Designing a minibinder against an Arthrobacter Hpt domain-containing protein

The target is an Hpt domain-containing protein from an unclassified Arthrobacter.

Target sequence: MRAVTVPERRRLPLVDRETLDRLQDHLDHPTAVRSFVLEFVQAWDERYLRLSTDIEQCNSVSALDAILSIKTTSTMVGAVRLAQLASGVEDLIRVDEFSAAAELLPRLNSCALETTEELLLGGEAASDEETPG

Starting minibinder sequence: SRKEYIKFLLKILRKALKRLAESEEEKKEIDEFFEKLEKINSLDEIDIKLREFFKSKGFPRYNKDFDKYFPESTNPQTRLEHYAELILNLAEQQ

The predicted pose of the binder on its target:
Amino acid sequence: MRAVTVPERRRLPLVDRETLDRLQDHLDHPTAVRSFVLEFVQAWDERYLRLSTDIEQCNSVSALDAILSIKTTSTMVGAVRLAQLASGVEDLIRVDEFSAAAELLPRLNSCALETTEELLLGGEAASDEETPG
Amino acid sequence: SRKEYIKFLLKILRKALKRLAESEEEKKEIDEFFEKLEKINSLDEIDIKLREFFKSKGFPRYNKDFDKYFPESTNPQTRLEHYAELILNLAEQQ
Repeated sequence: MRAVTVPERRRLPLVDRETLDRLQDHLDHPTAVRSFVLEFVQAWDERYLRLSTDIEQCNSVSALDAILSIKTTSTMVGAVRLAQLASGVEDLIRVDEFSAAAELLPRLNSCALETTEELLLGGEAASDEETPG
Repeated sequence: SRKEYIKFLLKILRKALKRLAESEEEKKEIDEFFEKLEKINSLDEIDIKLREFFKSKGFPRYNKDFDKYFPESTNPQTRLEHYAELILNLAEQQ
């Protein structure tokens, strides 16, 4: 009956909640997971700027390091779509296709911004001190 | 803060290694080791100590590809991120 609905030409979800739930199970308190997610969200603009600068300068060593950090931390927070895009950028950096890598950067950035919104709405990073003055 | 981020990565790695541990004695060894690591400010020194610790545990017990992460020329923070992600993934596979 529901044998097969779907080709998977589809993309991955922005956030895999099972991954994030497992991270919380490994850590004994939600404050630690919230802190990690918040650091991931708050560090994105700086990480993106460093990556884009390294790609524009064709600095393969630094660009590779930057994209590997993005891919790995995205994987840990369950940002599976961002991690997949980062893997694509990584592949291009490894073969010195910097122009092609640069063409993917706006998509990477858009995905990251959507991902960070979903991470914050997912509750684990909901601010507990958001009393704006 | 970057220091809190490094401490968090060490906490992830510590907990994942304890889940893979085969005995309570091994869990205590892991705890003692990571408590010493948390007092070290140099990420380069932390990286060296982690490599020594993993060798003492008899690789490839955790993962045959683990040695790839030690000899690669990435900076210590990126390498620590890789260690944490790898061991966490293994612990979840059991």

Every structure described here, and every gain, loss or absence of effect, is a computational estimate and not a measurement.

The first candidate carries E81Y, which is predicted to weaken binding greatly. In the starting design, Glu81 on the binder's fourth helix forms a salt bridge with target Arg47, hydrogen-bonds to target Ser69 and rests against target Thr73. Tyrosine replaces the negative charge with a bulky neutral ring, which probably undoes this arrangement, although the candidate cannot be placed reliably enough to show its contacts. The starting sequence remains the working design.

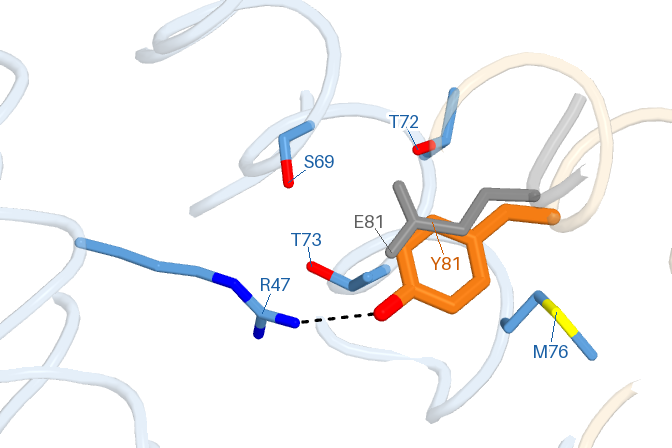
E81Y is shown with the old side chain in gray, the new one in orange, and target Arg47, Ser69, Thr72, Thr73 and Met76 in blue. The close-ups each come from a single predicted structure, whose polar contacts are dashed; a bond that most other predictions lack is treated as absent in the text.

E92P, near the end of the same helix, leaves predicted binding about the same and is not kept. Binder Glu92 lies against target Arg22 and forms a salt bridge with it, whereas proline only grazes target His26. New contacts may offset the loss: binder Gln93 meets target Arg22, binder Ile12 reaches target Met76, and binder Arg19 hydrogen-bonds to the backbone of target Asp25.

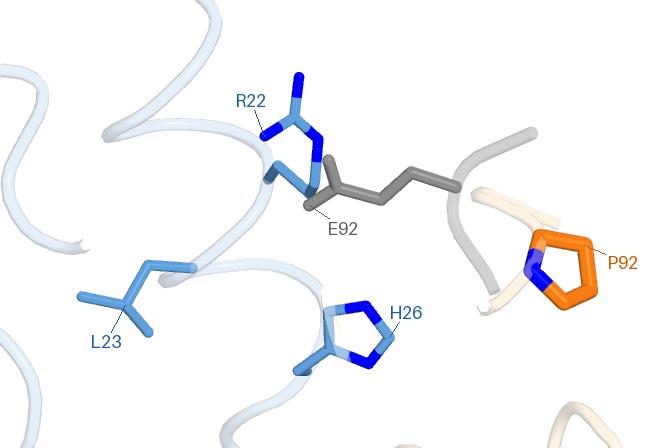
E92P is shown beside target Arg22, Leu23 and His26.

With E81R, binding is predicted to weaken sharply, and the working design stays as it is. No dependable binding geometry emerges. A likely cause is charge reversal, since a positive side chain replaces the glutamate that paired with the positive Arg47 of the target.

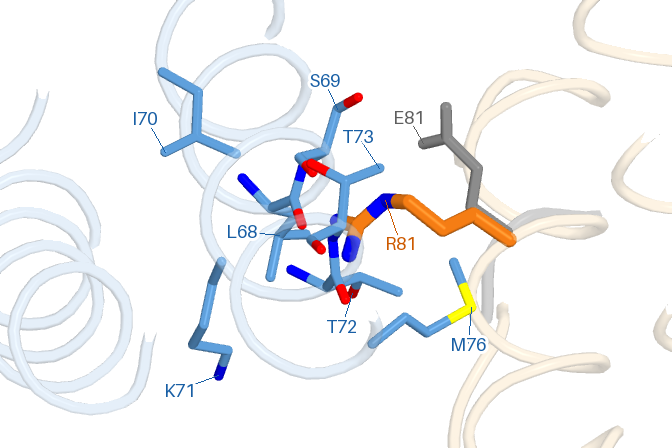
The E81R candidate is laid onto the earlier design's pose, near target Ser69, Thr72 and Thr73.

The substitution E85Q makes little difference to predicted binding and is set aside. Glutamine at this fourth-helix position lies against target Thr72, Thr75 and Met76, just as glutamate does. The two side chains are similar in shape, which suggests that this contact does not depend on charge.

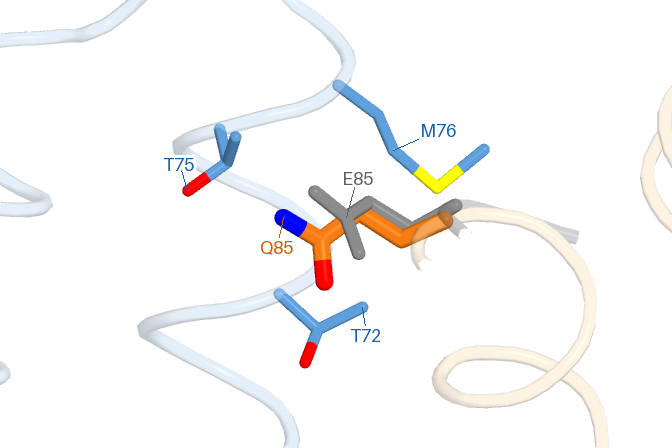
E85Q is shown with target Thr72, Thr75 and Met76.

On the binder's first helix, F8L is predicted to strengthen binding, and it enters the working design. Phenylalanine touches target Leu27, Ala32 and Phe36; leucine keeps the latter two and exchanges Leu27 for Ser35. Binder Leu9 and Ile12 now also reach target Phe36, and Ile12 meets target Met76. The smaller hydrophobic side chain may let the helix settle more closely onto this largely nonpolar surface.

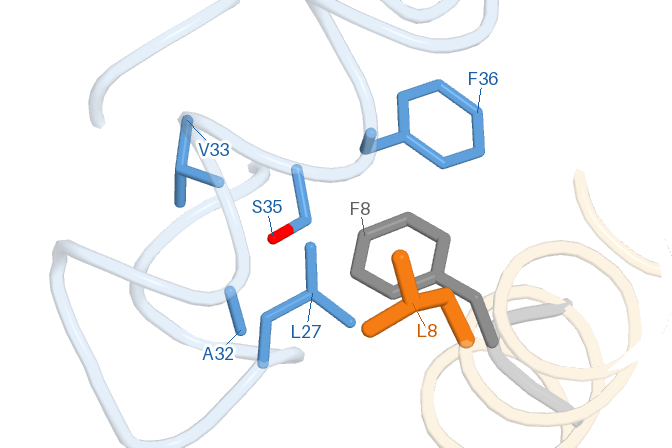
F8L is shown among target Leu27, Ala32, Ser35 and Phe36.

The next candidate, L8F+A16D, is predicted to weaken binding substantially and is discarded. The restored phenylalanine resumes its earlier contacts, and binder Leu9 and Ile12 lose target Phe36. Further along the first helix, Ala16 only brushes target His26, while aspartate lies against it and forms a hydrogen bond. Looser packing and the cost of partly burying a charge could both contribute, but A16D is not tested alone on the working design.

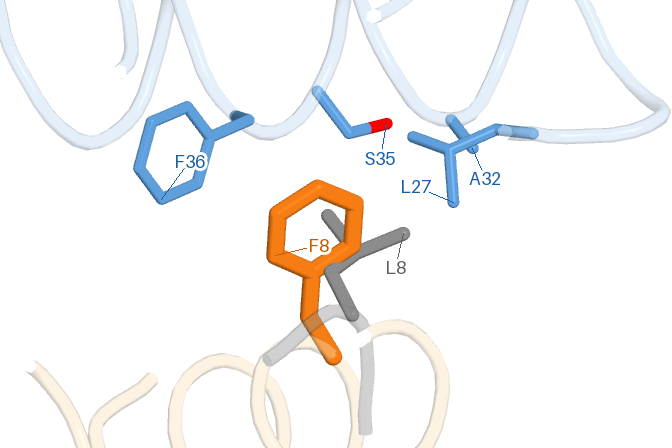
L8F, from L8F+A16D, is shown with target Leu27, Ala32, Ser35 and Phe36.

A large predicted weakening follows E81N, which is not retained. Asparagine still touches target Thr73 but, being shorter and neutral, has neither the salt bridge to target Arg47 nor the hydrogen bond to target Ser69. Binder Tyr5 also loses its hydrogen bond to that arginine. New contacts from binder Thr74 to target Asp65 and from binder His82 to target Thr72 apparently cannot replace this polar network.

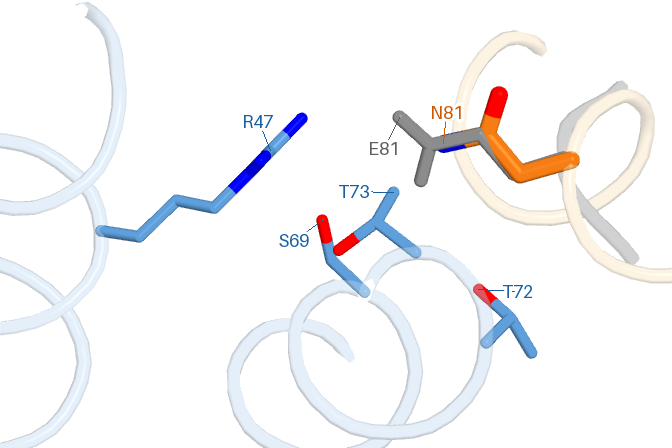
E81N is shown near target Arg47, Ser69, Thr72 and Thr73.

F70Y+E81L is predicted to weaken binding severely, so neither substitution is kept. In the working design, Phe70 in a binder loop rests on target Leu68, but the candidate's placement is too uncertain to say what tyrosine does there. Leucine at position 81 can form neither of the glutamate's polar bonds. That is a plausible explanation, though the effects of the two substitutions cannot be separated.

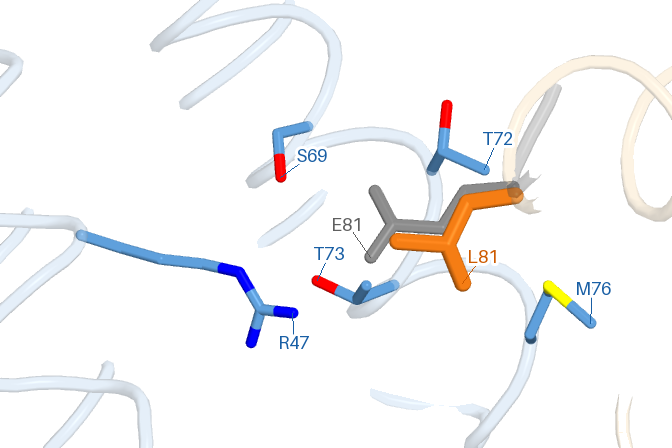
E81L, from F70Y+E81L, is shown with target Arg47, Ser69, Thr73 and Met76.

For E81K, the prediction is much weaker binding, and the candidate is dropped. Its complex cannot be modelled with confidence. Lysine, like arginine, would bring a positive charge toward target Arg47, presumably turning an attraction into a repulsion.

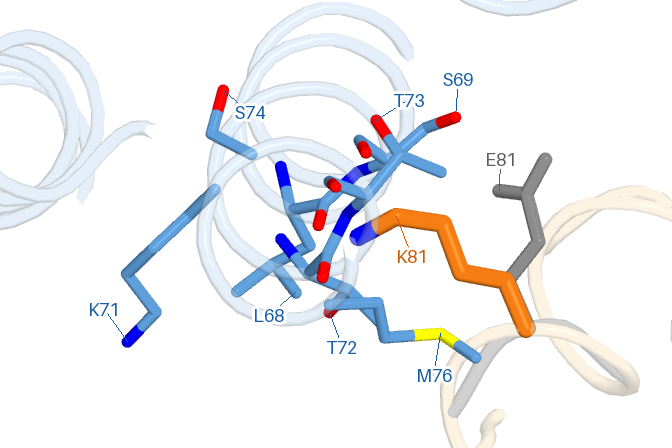
The E81K candidate is laid onto the earlier design's pose, near target Ser69, Thr72 and Thr73.

N75T, in the loop before the binder's fourth helix, is predicted to strengthen binding and joins F8L in the working design. Asparagine hydrogen-bonds to target Asp65. Threonine does so too, while also nestling against the aspartate and recovering a bond from its own backbone that the starting design had. Elsewhere, the backbone of binder Tyr69 gains a hydrogen bond to target Arg94. The branched threonine may steady the loop while preserving a polar partner for the aspartate.

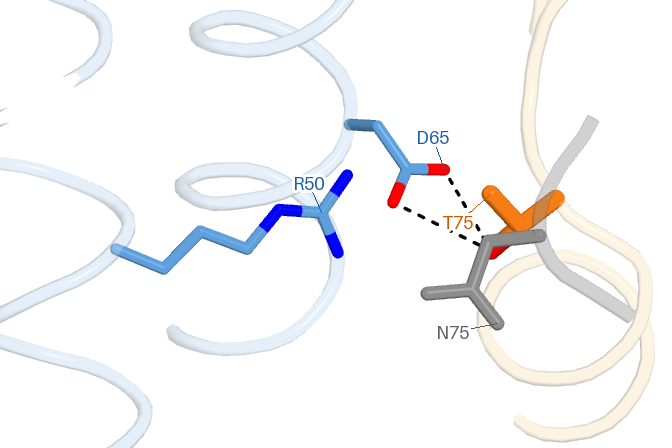
N75T is shown beside target Arg50 and Asp65.

Predicted binding is essentially unchanged by N89Q, which is not carried forward. Neither asparagine nor glutamine at this fourth-helix position makes lasting contact with the target, so the extra length probably has nothing to engage.

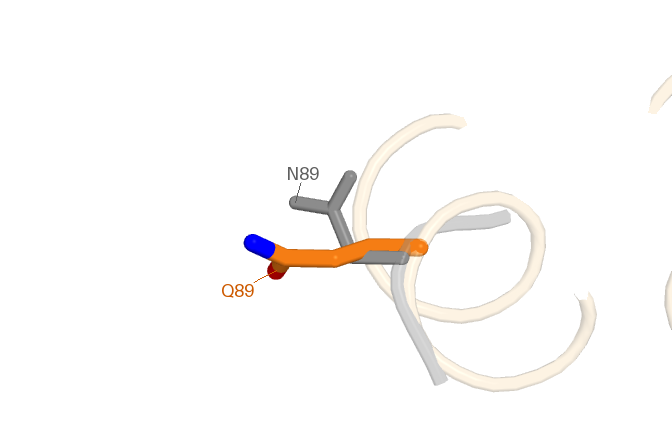
N89Q is shown with no target residue close enough to be drawn.

The pair H82I+L88M, both on the fourth helix, is predicted to strengthen binding and is added to the working design. Binder His82 scarcely reaches target Thr72, whereas isoleucine sits against it. Binder Leu88 contacts target His26, and the longer, flexible methionine extends to target Leu23 and Met76 as well. Binder Ile12 gains target His26 and binder Lys15 bonds to the backbone of target Asp25, while binder Tyr69 and Phe70 lose target Arg94 and Leu68, respectively. Fuller hydrophobic packing probably outweighs these losses, but neither substitution can be credited alone.

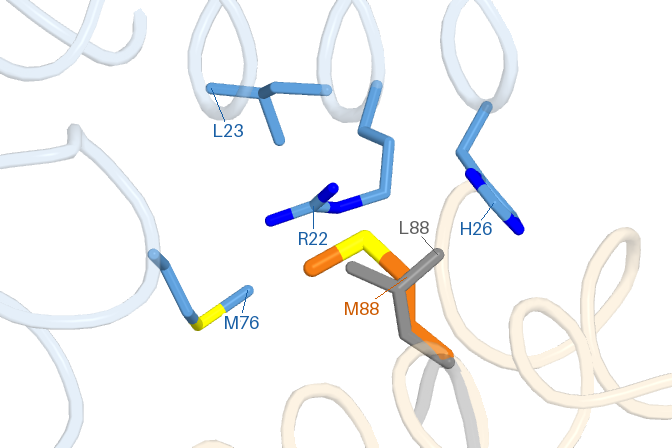
L88M, from H82I+L88M, is shown with target Arg22, Leu23, His26 and Met76.

Applied to this working design, E81R is again predicted to weaken binding greatly and is rejected. Here the arginine keeps the hydrogen bond to target Ser69 and the contact with target Thr73, but its positive charge lies close to target Arg47. Binder Tyr5 and Arg19 lose their hydrogen bonds to target Arg47 and His26, respectively, and binder Thr78 parts from target Ser69. Since position 81 retains its other contacts, charge appears to be the decisive property.

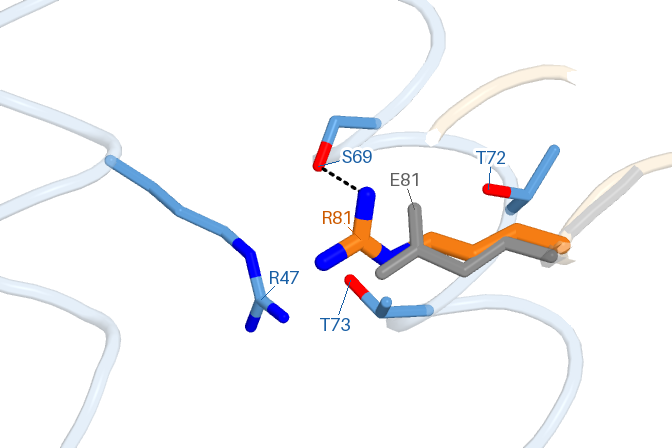
E81R is shown with target Arg47, Ser69, Thr72 and Thr73.

K11Q, on the first helix, has no appreciable effect on predicted binding and is not adopted. Glutamine keeps the lysine's contact with target Leu27, and it also touches target Asp28 and hydrogen-bonds to that residue's backbone. Meanwhile binder Leu9 loses target Met76. These changes may cancel, or the new bond may be worth little more than the bonds to water it replaces.

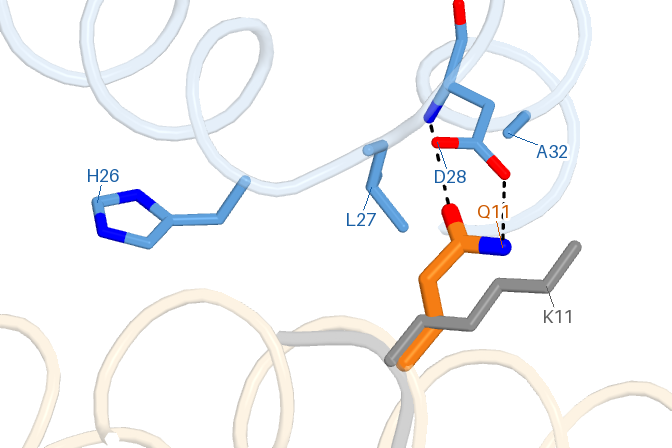
K11Q is shown near target His26, Leu27, Asp28 and Ala32.

Binding is predicted to weaken markedly with Y5M, so the working design keeps its tyrosine. On the first helix, Tyr5 lies against target Phe36 and Glu39 and hydrogen-bonds to target Arg47. Methionine has neither the ring nor the hydroxyl, and the binder adopts a different pose, with Met5 against target Trp44 and Asp45. The tyrosine therefore seems to help fix the binder's position.

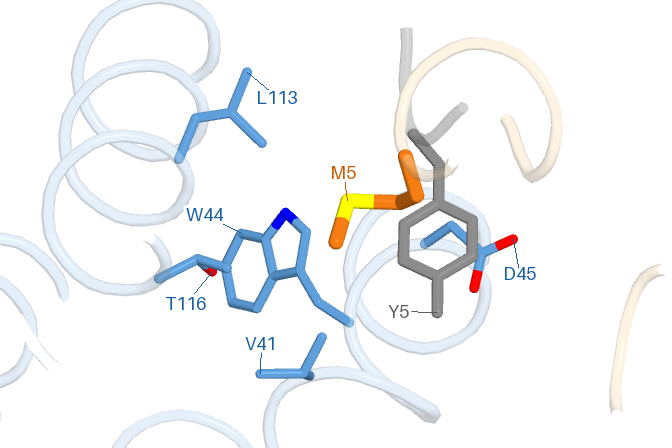
Y5M is shown with the old binder laid onto the new pose, near target Val41, Trp44 and Asp45.

Y5M+E25Q is likewise predicted to weaken binding by a wide margin and is discarded. The pose again changes, and binder Met5 meets target Asp45 in place of the tyrosine's partners. Position 25, on the binder's second helix, has no persistent target contact as either residue. Because Y5M alone gives a large predicted loss, it is probably sufficient to explain this one.

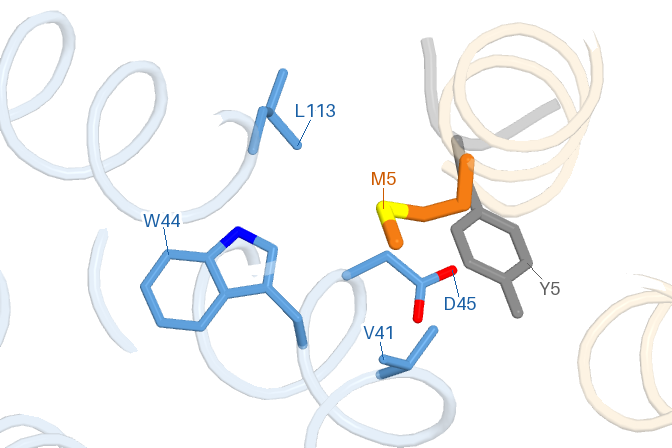
Y5M, from Y5M+E25Q, is shown with the old binder laid onto the new pose, near target Val41, Trp44 and Asp45.

With K49Q+Y69Q, predicted binding stays about level, and the working design is unchanged. Binder position 49 lies on the third helix and position 69 in a loop. Neither engages the target consistently before or after substitution, which fits the neutral result.

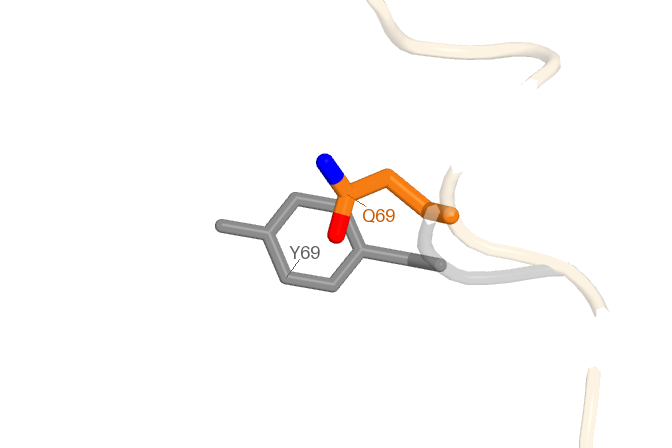
Y69Q, from K49Q+Y69Q, is shown with no target residue close enough to be drawn.

The best design overall carries F8L+N75T+H82I+L88M. It is predicted to bind far more strongly than the starting design, and its interface is modelled with confidence.

Final sequence: SRKEYIKLLLKILRKALKRLAESEEEKKEIDEFFEKLEKINSLDEIDIKLREFFKSKGFPRYNKDFDKYFPESTTPQTRLEIYAELIMNLAEQQ

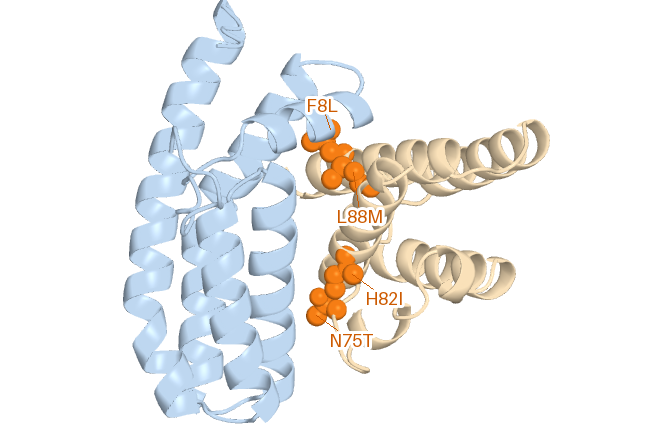
The whole final complex is shown with the target in pale blue, the binder in pale orange, and the side chains that differ from the start as orange spheres.

Taken together, the predictions favor a binder that presents its first and fourth helices to the target and engages target Arg47 with both a glutamate at position 81 and a tyrosine at position 5. Around this polar anchor they favor well-fitted hydrophobic side chains. Leucine is preferred to phenylalanine at binder position 8, where it joins Leu9 and Ile12 on target Phe36, and binder Ile82 and Met88 are favored as a pair, the former on target Thr72 and the latter on target Leu23, His26 and Met76. At binder loop position 75, a small polar threonine suits target Asp65, which binder Thr78 also holds.

The predictions are largely indifferent to the loss of charge at binder positions 11, 85 and 92, and to glutamine at the noncontacting positions 49, 69 and 89. They disfavor combining Phe8 with Asp16 in the binder, exchanging its Tyr5 for methionine and, most consistently, placing a neutral or positive side chain at position 81.